Mutational analysis of a minibinder against a Chloroflexota 4Fe-4S ferredoxin

The target is a 4Fe-4S ferredoxin from Chloroflexota.

Target sequence: MNGMLSVDAKKCMGCYACEIACKEVHGIPPEKLSWIKVVRSDAASSEAEKRGHYLLMVCVHCASPPCVEACPEGVIAQREDGIVLIDSADCTGCELCMEACPYGAIFFSEEDGVAFKCDLCLERVERELWPSCVQHCFAQAFCFEPVG

Starting binder sequence: QPYFSYESHEFFASKGLPPEVFDRWEEMMEIFFEDNDVPEEEQKEMLEELDNAVRRAEKADPKEALIIIVEFLTILNNFFRRFQQ

Modelled complex:
């Protein structure tokens, strides 16, 4: 496992529960981007196929995060517990971290001109709960490993 | 077997959700019910929970709608755990 979270996209059934849960737990308005994204590829299933083809753009909180090294302003840092955080308030909008992420898991707010990303539901994890996307995934496509 | 006929496509699309989200949830639930031999009465109860959540979410403002939907997802995931090892 390359980080604290992994996803098996082949299990994903395209229910979008993870995006909904992410918005709810972080107070993100429904019309804004969540900090995780499900993308449907074309050629979605016929009547005979119950499962479509989906890509999950989710931060895995890498053991060796390339986004930290890519940020010229030093606003992305990895905690001692492995959680990778971005301080979007100090972001200059250069987008280098987005290019560096192999999972496409750093997003950009056109309105605010800054990058943002998943924080692994830090407040939940510190209370020994699962990230909300993991807890609410119907297909159980995620594997979460807490610090240890 | 009747699928959930209550359509919320325009409302949920306006909230950034694909229009078919709830139809997909019903489909996934039916696959689970079959795979785990879920009793018919329990199947009906869970499908009613989905219907109630959708109806409530349609009448709620956007923030409250997310809360209602996540409450249903919590109920559904707890239900699934009862049948898994």
């Amino acid at each position: 496992m390359n980080g604290m979270l992994s996803v098996d996209a082949k299990k994903c059934m395209g229910c979008y529960a993870c995006e909904i849960a992410c918005k709810e737990v972080h107070g993100i308005p429904p019309e804004k981007l969540s900090w995780i994204k499900v993308v449907r590829s074309d050629a979605a299933s016929s009547e005979a196929e119950k499962r479509g083809h989906y890509l999950l753009m989710v931060c895995v909180h890498c053991a060796s995060p390339p986004c930290v090294e890519a940020c010229p302003e030093g606003v992305i840092a990895q905690r001692e517990d492995g959680i990778v955080l971005i301080d979007s308030a100090d972001c200059t909008g250069c987008e280098l971290c987005m290019e560096a992420c192999p999972y496409g898991a750093i997003f950009f707010s056109e309105e605010d001109g800054v990058a943002f990303k998943c924080d692994l539901c830090l407040e939940r994890v510190e209370r020994e709960l699962w990230p909300s996307c993991v807890q609410h995934c119907f297909a159980q496509a995620f594997c979460f490993e807490p610090v240890g | 077997q009747p699928y959930f006929s209550y359509e919320s496509h325009e409302f949920f699309a306006s909230k950034g959700l694909p229009p078919e989200v709830f139809d997909r949830w019903e489909e996934m639930m039916e696959i689970f019910f079959e795979d785990n031999d879920v009793p018919e009465e329990e199947q009906k109860e869970m499908l009613e929970e989905l219907d109630n959540a959708v109806r409530r979410a349609e009448k709620a403002d956007p923030k409250e709608a997310l809360i209602i939907i996540v409450e249903f997802l919590t109920i559904l995931n707890n239900f699934f755990r009862r049948f898994q090892q």

All structures and outcomes described here are predictions from a structural model and have not been verified by experiment.

The binder variant Pro18Trp/Arg24Tyr is predicted to bind worse than its parent, the starting design. In the loop before helix 2, Trp18 trades proline's contact with target Tyr16 for one with Ile20. On helix 2, Tyr24 rests against target Cys15, giving up arginine's hydrogen bonds to Tyr54 and the Gly14 backbone. Either mutation could be responsible, and neither is kept.

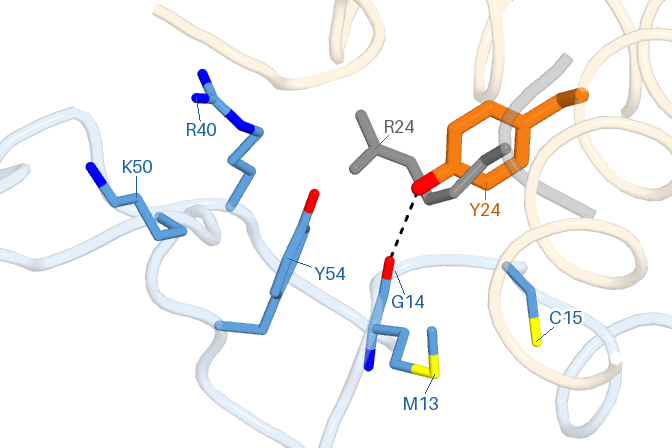
Arg24Tyr near target Gly14, Cys15, Arg40 and Tyr54, with the old side chain gray, the new one orange and target residues blue. Throughout, dashed lines are the polar contacts of just the one model drawn; the text goes by what most predictions agree on, which may be fewer bonds.

Leu17Asn/Glu27Gln/Leu66Pro ranks far worse. Asn17, in the same loop, still meets target Ile20, and Gln27 on helix 2 only grazes target Lys50. On helix 4, Leu66 lies against target Lys23, Glu24 and Pro30, whereas Pro66 scarcely reaches Glu24, and the binder shifts position. Proline lacks a backbone NH and may distort this helix.

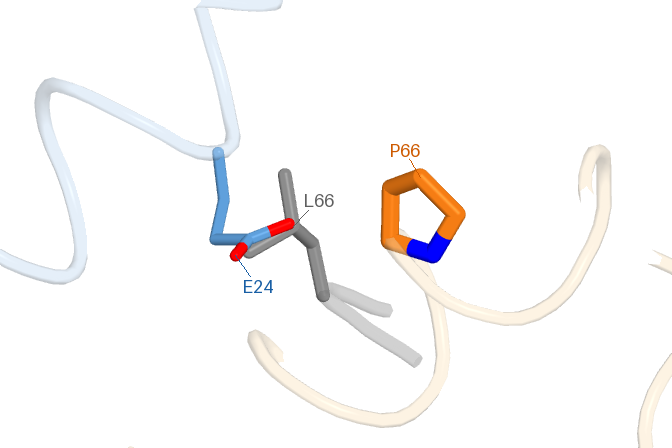
Leu66Pro beside target Glu24, with the old binder superposed on the new pose.

Pro18Lys/Arg24Lys/Leu73Arg is expected to reduce affinity sharply. The model cannot place this variant reliably, so its contacts offer no explanation. In the parent, Leu73 on helix 4 sits against target Ala17 and His136, where a charged arginine could be hard to accommodate.

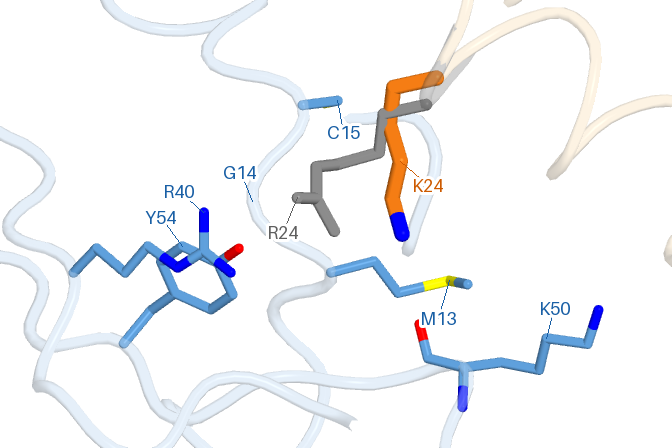
Arg24Lys near target Gly14, Arg40 and Tyr54, with the variant overlaid on the parent's pose.

Trp25Phe/Met28Lys/Phe80Arg is predicted to improve binding and becomes the parent. On helix 2, Phe25 touches target Met13 and Cys15, giving up tryptophan's Ile20 contact and its hydrogen bond to the Cys15 backbone. Lys28 retains methionine's contacts with target Met13 and Phe138, though not Cys15. On helix 4, Arg80 stays against target Phe138 and adds a hydrogen bond to Gln140, while binder Phe32 also comes to meet Phe138. Long side chains with polar tips may suit this patch, but no mutation can be credited alone.

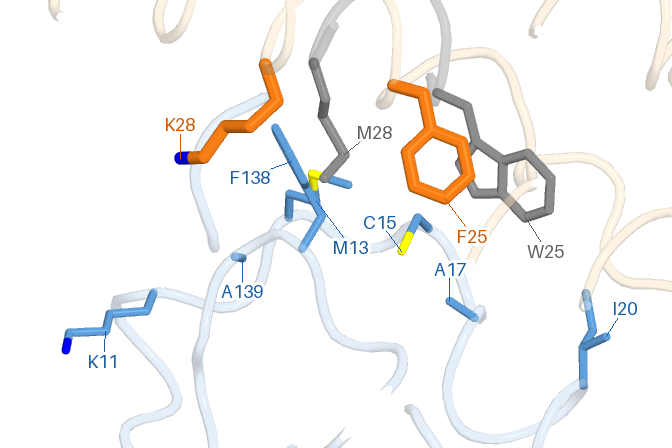
Trp25Phe and Met28Lys with target Met13, Cys15, Ile20 and Phe138.

Arg24Glu/Leu66Ile ranks worse than this new parent. There, Arg24 lies along target Met13, Gly14 and Cys15 and hydrogen-bonds to the Met13 backbone; the shorter glutamate only brushes Met13 and Tyr54. Ile66 keeps target Lys23 and Pro30 but exchanges Ile20 for Glu24. Thinner packing at position 24 may contribute.

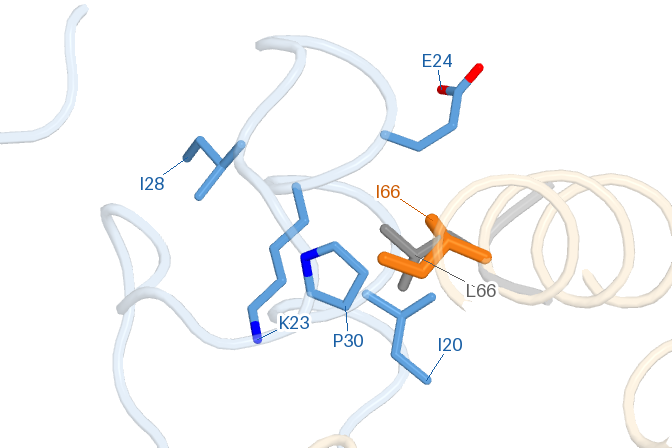
Leu66Ile among target Ile20, Lys23, Glu24 and Pro30.

Gly16Asp/Glu27Asp/Leu73Met is predicted to destabilize the complex greatly. Neither Asp16, in the loop, nor Asp27 retains the faint contacts of its predecessor. Met73 adds target Ile20 and Ala21 to leucine's partners, but the binder moves, and its Pro18 and Lys28 leave target Tyr16 and Phe138, respectively. Extra contacts at one position can thus accompany a poorer overall fit.

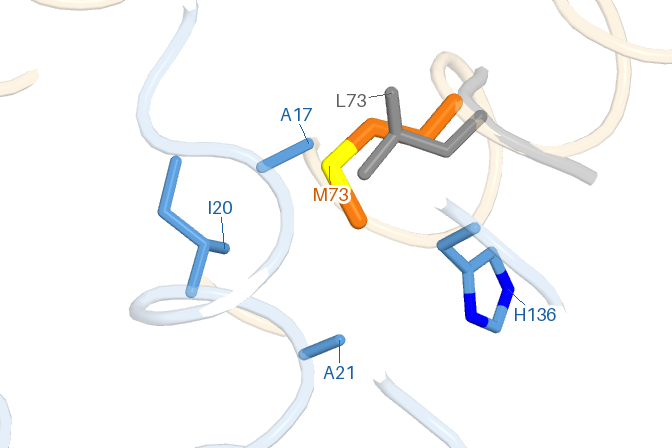
Leu73Met with target Ala17, Ile20, Ala21 and His136.

Much weaker binding is predicted for Arg24Asn/Phe25Tyr/Lys63Glu. Asn24 hydrogen-bonds to the target Gly14 backbone but loses arginine's packing, and Tyr25 keeps target Cys15 while losing Met13. Glu63, on helix 4, sits closer against target Pro30 than lysine does. The more polar pair on helix 2 may cover the largely nonpolar Met13–Cys15 loop less well.

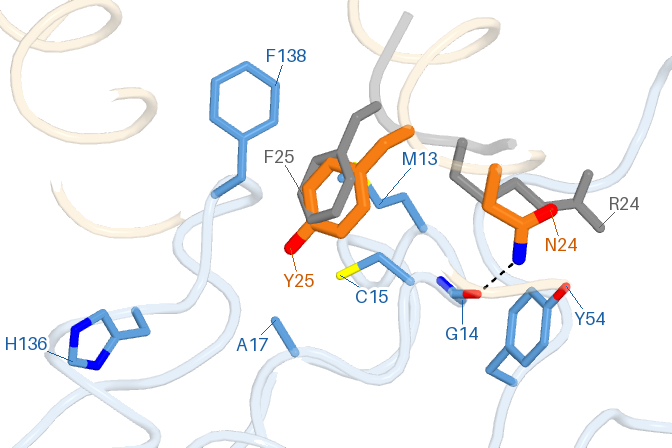
Arg24Asn and Phe25Tyr near target Met13, Gly14 and Cys15.

Val21Leu/Glu27Trp ranks about level with the parent, which is retained. Leu21, on helix 2, meets target Ile20 just as valine does. Trp27 leans on target Lys50, which glutamate hardly reaches, but the added contact brings no evident net benefit.

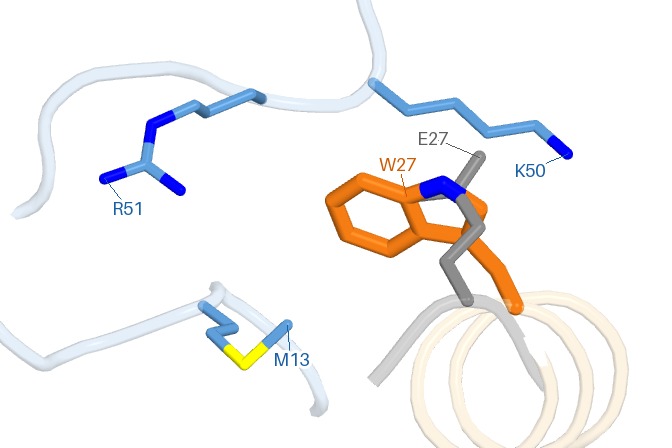
Glu27Trp near target Met13, Lys50 and Arg51.

Val21Thr/Leu76Met is expected to leave affinity essentially unchanged and is not adopted. Threonine, similar in shape to valine, preserves the contact with target Ile20. On helix 4, methionine replaces leucine against target Phe138, suggesting that either long hydrophobic side chain can serve there.

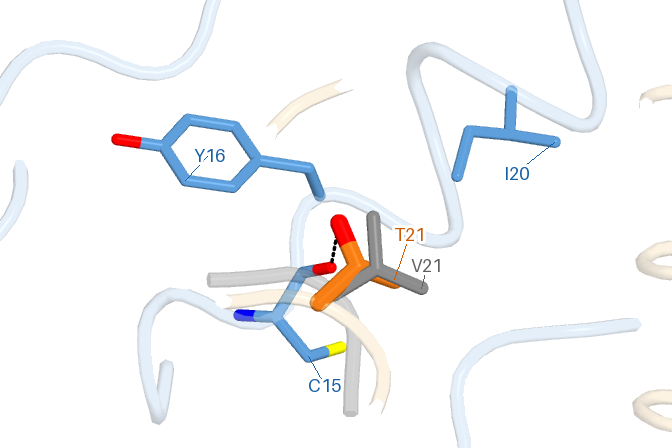
Val21Thr with target Cys15, Tyr16 and Ile20.

Pro18Thr/Glu27Met/Leu76Val is predicted to impair binding severely. Thr18 loses proline's contacts with target Tyr16 and Ile20, and Met27 finds no lasting partner. Val76 still reaches target Phe138, although it is shorter than leucine and less favorable in a helix. Removing proline may also loosen the binder loop.

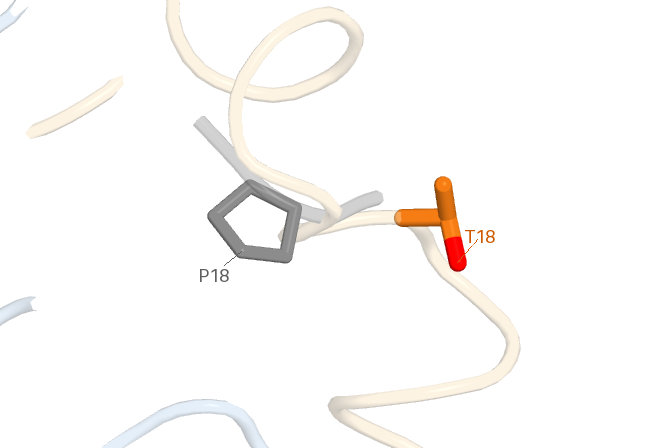
Pro18Thr, with the old binder superposed on the new pose and no target residue near enough to draw.

Phe25Met/Glu27Leu/Leu73Asp ranks far below the parent. Leu27 gains a contact with target Lys50, but Met25 loses the ring's hold on target Met13 and Cys15, and Asp73 nearly detaches from target Ala17 and His136. Hydrophobic packing thus recedes on both helices, and a carboxylate at 73 is probably costly to shield from water.

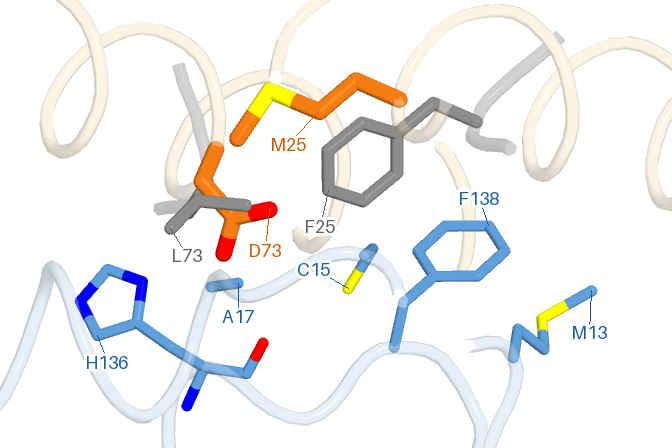
Phe25Met and Leu73Asp with target Met13, Cys15, Ala17 and His136.

Pro18Asn/Pro62Leu is expected to reduce affinity markedly. Leu62, on helix 4, maintains the contact with target Pro30, but Asn18 loses target Ile20 and only skims Tyr16. Binder Glu20 also leaves Tyr16. Both the lost packing and the removal of two backbone-stiffening prolines could matter.

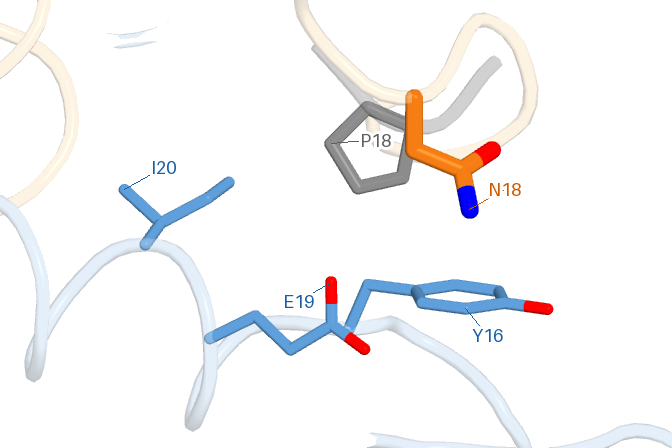
Pro18Asn near target Tyr16, Glu19 and Ile20.

Glu27Phe/Asn77Val is predicted to bind worse. Phe27 makes no persistent target contact. On helix 4, Val77 still touches target His136, but its side chain cannot replace asparagine's hydrogen bond to that residue's backbone, a plausible source of the decline.

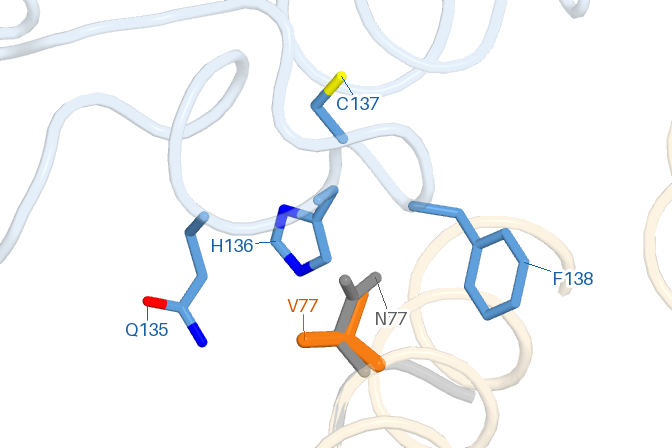
Asn77Val beside target Gln135, His136, Cys137 and Phe138.

Leu66Pro/Leu76Asn ranks much worse. No reliable binding arrangement emerges, so new contacts cannot be assigned. The mutations remove two leucines from helix 4, one facing target Ile20, Lys23 and Pro30 and the other Phe138, and proline may again disturb the helix.

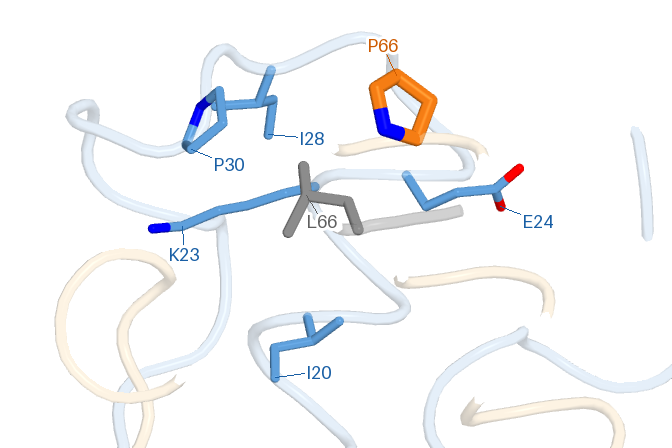
Leu66Pro near target Ile20, Lys23 and Pro30, with the variant overlaid on the parent's pose.

Phe25Tyr/Glu27Lys/Thr74His is predicted to destabilize the complex substantially. Tyr25 keeps target Cys15 and exchanges Met13 for Ala17, while Lys27 has no stable partner. On helix 4, Thr74 hydrogen-bonds to target His136; the bulkier histidine loses that bond and only grazes Gln135 and His136, suggesting that a small hydroxyl group fits better.

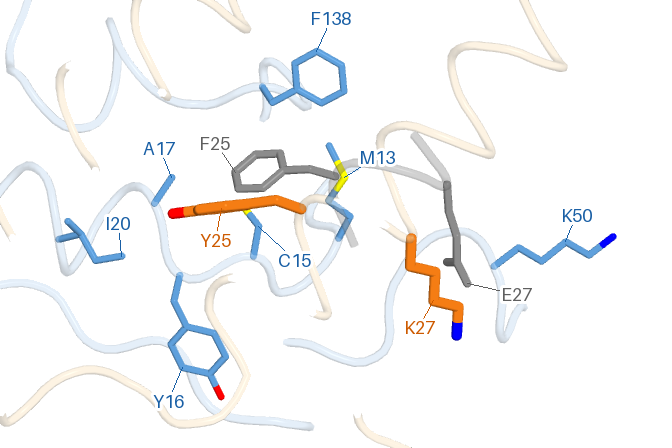
Phe25Tyr and Glu27Lys with target Met13, Cys15, Ala17 and Lys50.

For Glu27Leu/Arg80His, binding is predicted to be far worse. Leu27 does not engage the target here. His80 still touches target Phe138 and Gln140, but hydrogen-bonds to the Phe138 backbone instead of Gln140. Binder Asn77 meanwhile abandons target His136 for the Gln135 backbone. Histidine's shorter reach may unsettle this polar network.

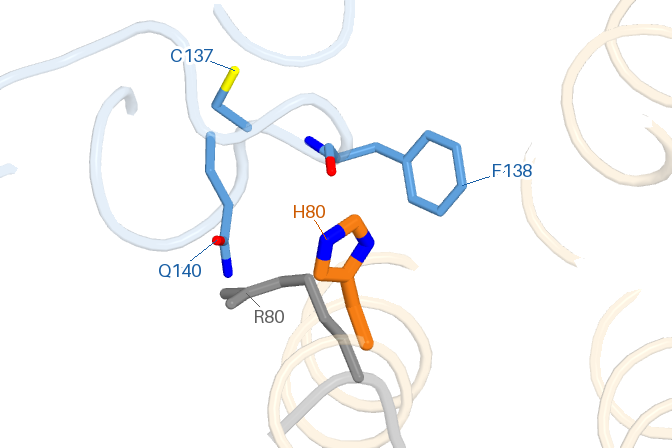
Arg80His with target Cys137, Phe138 and Gln140.

Leu66His/Ile67Leu/Leu76Asp ranks far worse. Its placement on the target is too uncertain for contacts to be read. Ile67, on helix 4, is only marginally in touch with target Glu24 in the parent, so the likelier causes are the polar replacements for the leucines facing target Pro30 and Phe138.

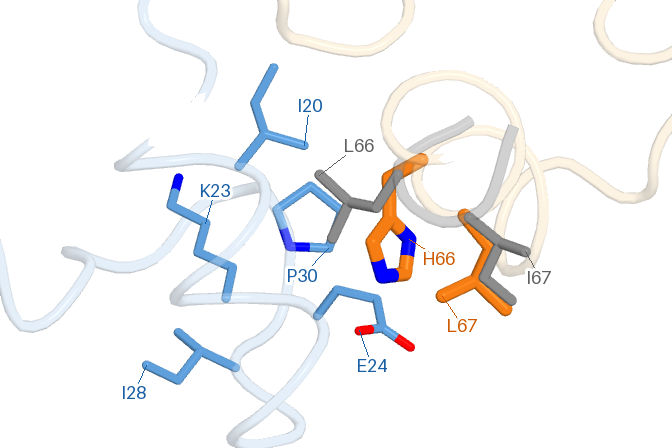
Leu66His and Ile67Leu near target Ile20, Lys23, Glu24 and Pro30.

Phe32Leu/Ile69Met/Leu73Ala is predicted to impair binding strongly. Leu32, on helix 2, loses the aromatic contact with target Phe138. On helix 4, Met69 preserves isoleucine's contact with target Ile20, but Ala73 keeps only His136 and loses Ala17. The smaller side chains at 32 and 73 probably leave the interface underfilled.

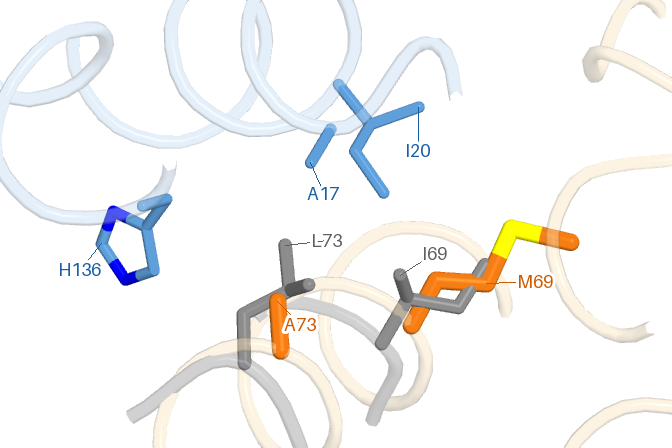
Leu73Ala and Ile69Met with target Ala17, Ile20 and His136.

Tyr6Asp/Arg24Ile is expected to enhance affinity and is carried forward. Position 6, on helix 1, has no consistent target contact before or after. Ile24 rests on target Cys15 alone, giving up arginine's contacts with Met13 and Gly14 and its hydrogen bond, which is therefore dispensable. The contacts do not explain the gain. A compact hydrophobe may suit Cys15, or less positive charge may help near target Arg40 and Lys50, but neither mutation is isolated.

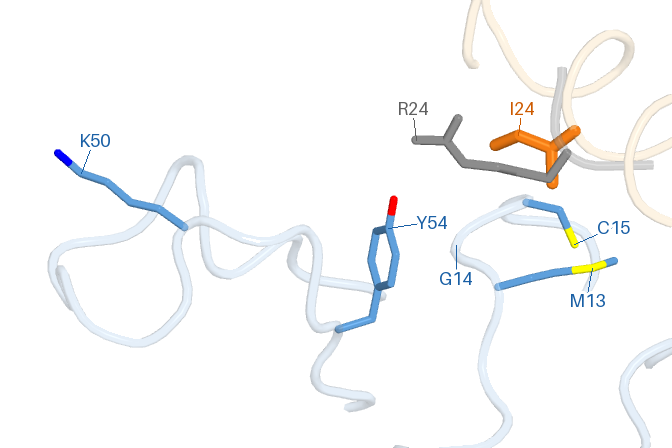
Arg24Ile with target Met13, Gly14, Cys15, Lys50 and Tyr54.

The best design overall is Tyr6Asp/Arg24Ile/Trp25Phe/Met28Lys/Phe80Arg. It is predicted to bind far better than the starting binder, with a confidently modelled interface.

Final binder sequence: QPYFSDESHEFFASKGLPPEVFDIFEEKMEIFFEDNDVPEEEQKEMLEELDNAVRRAEKADPKEALIIIVEFLTILNNFRRRFQQ

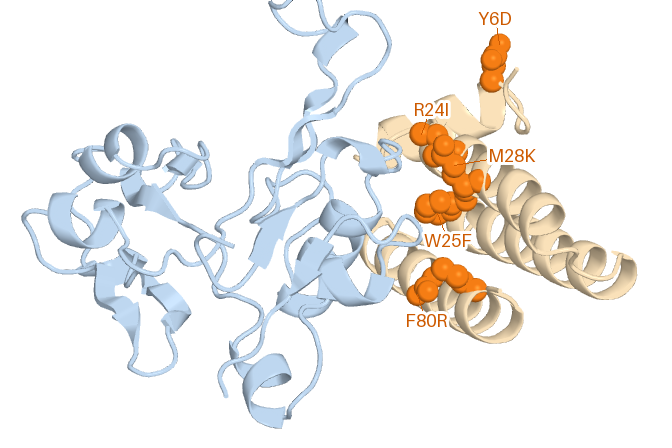
The final complex, with the target pale blue, the binder pale orange and side chains that differ from the start as orange spheres.

The predictions favor a largely hydrophobic binder face on helices 2 and 4, although each preference is inferred from combined mutations. On helix 4, Leu66, Ile69 and Val70 cover the target surface formed by Ile20, Lys23, Glu24 and Pro30, and Leu73 fits against target Ala17 and His136. On helix 2, Ile24 and Phe25 cover target Cys15, with Pro18 nearby on target Tyr16. Target Phe138 appears best served by an aromatic ring at binder position 32, leucine or methionine at 76, and the long side chains of Lys28 and Arg80. Small polar residues are favored beside target His136, where Thr74 and Asn77 form hydrogen bonds, while binder Gln84 bonds to target Gln140.

The predictions argue against proline at binder position 66, polar residues at 66 or 76, any of the tested replacements for Leu73 or Pro18, tyrosine or methionine at 25, and histidine at 74 or 80. Position 21 tolerates modest changes, and no variant that alters the peripheral position 27 ranks better than its parent.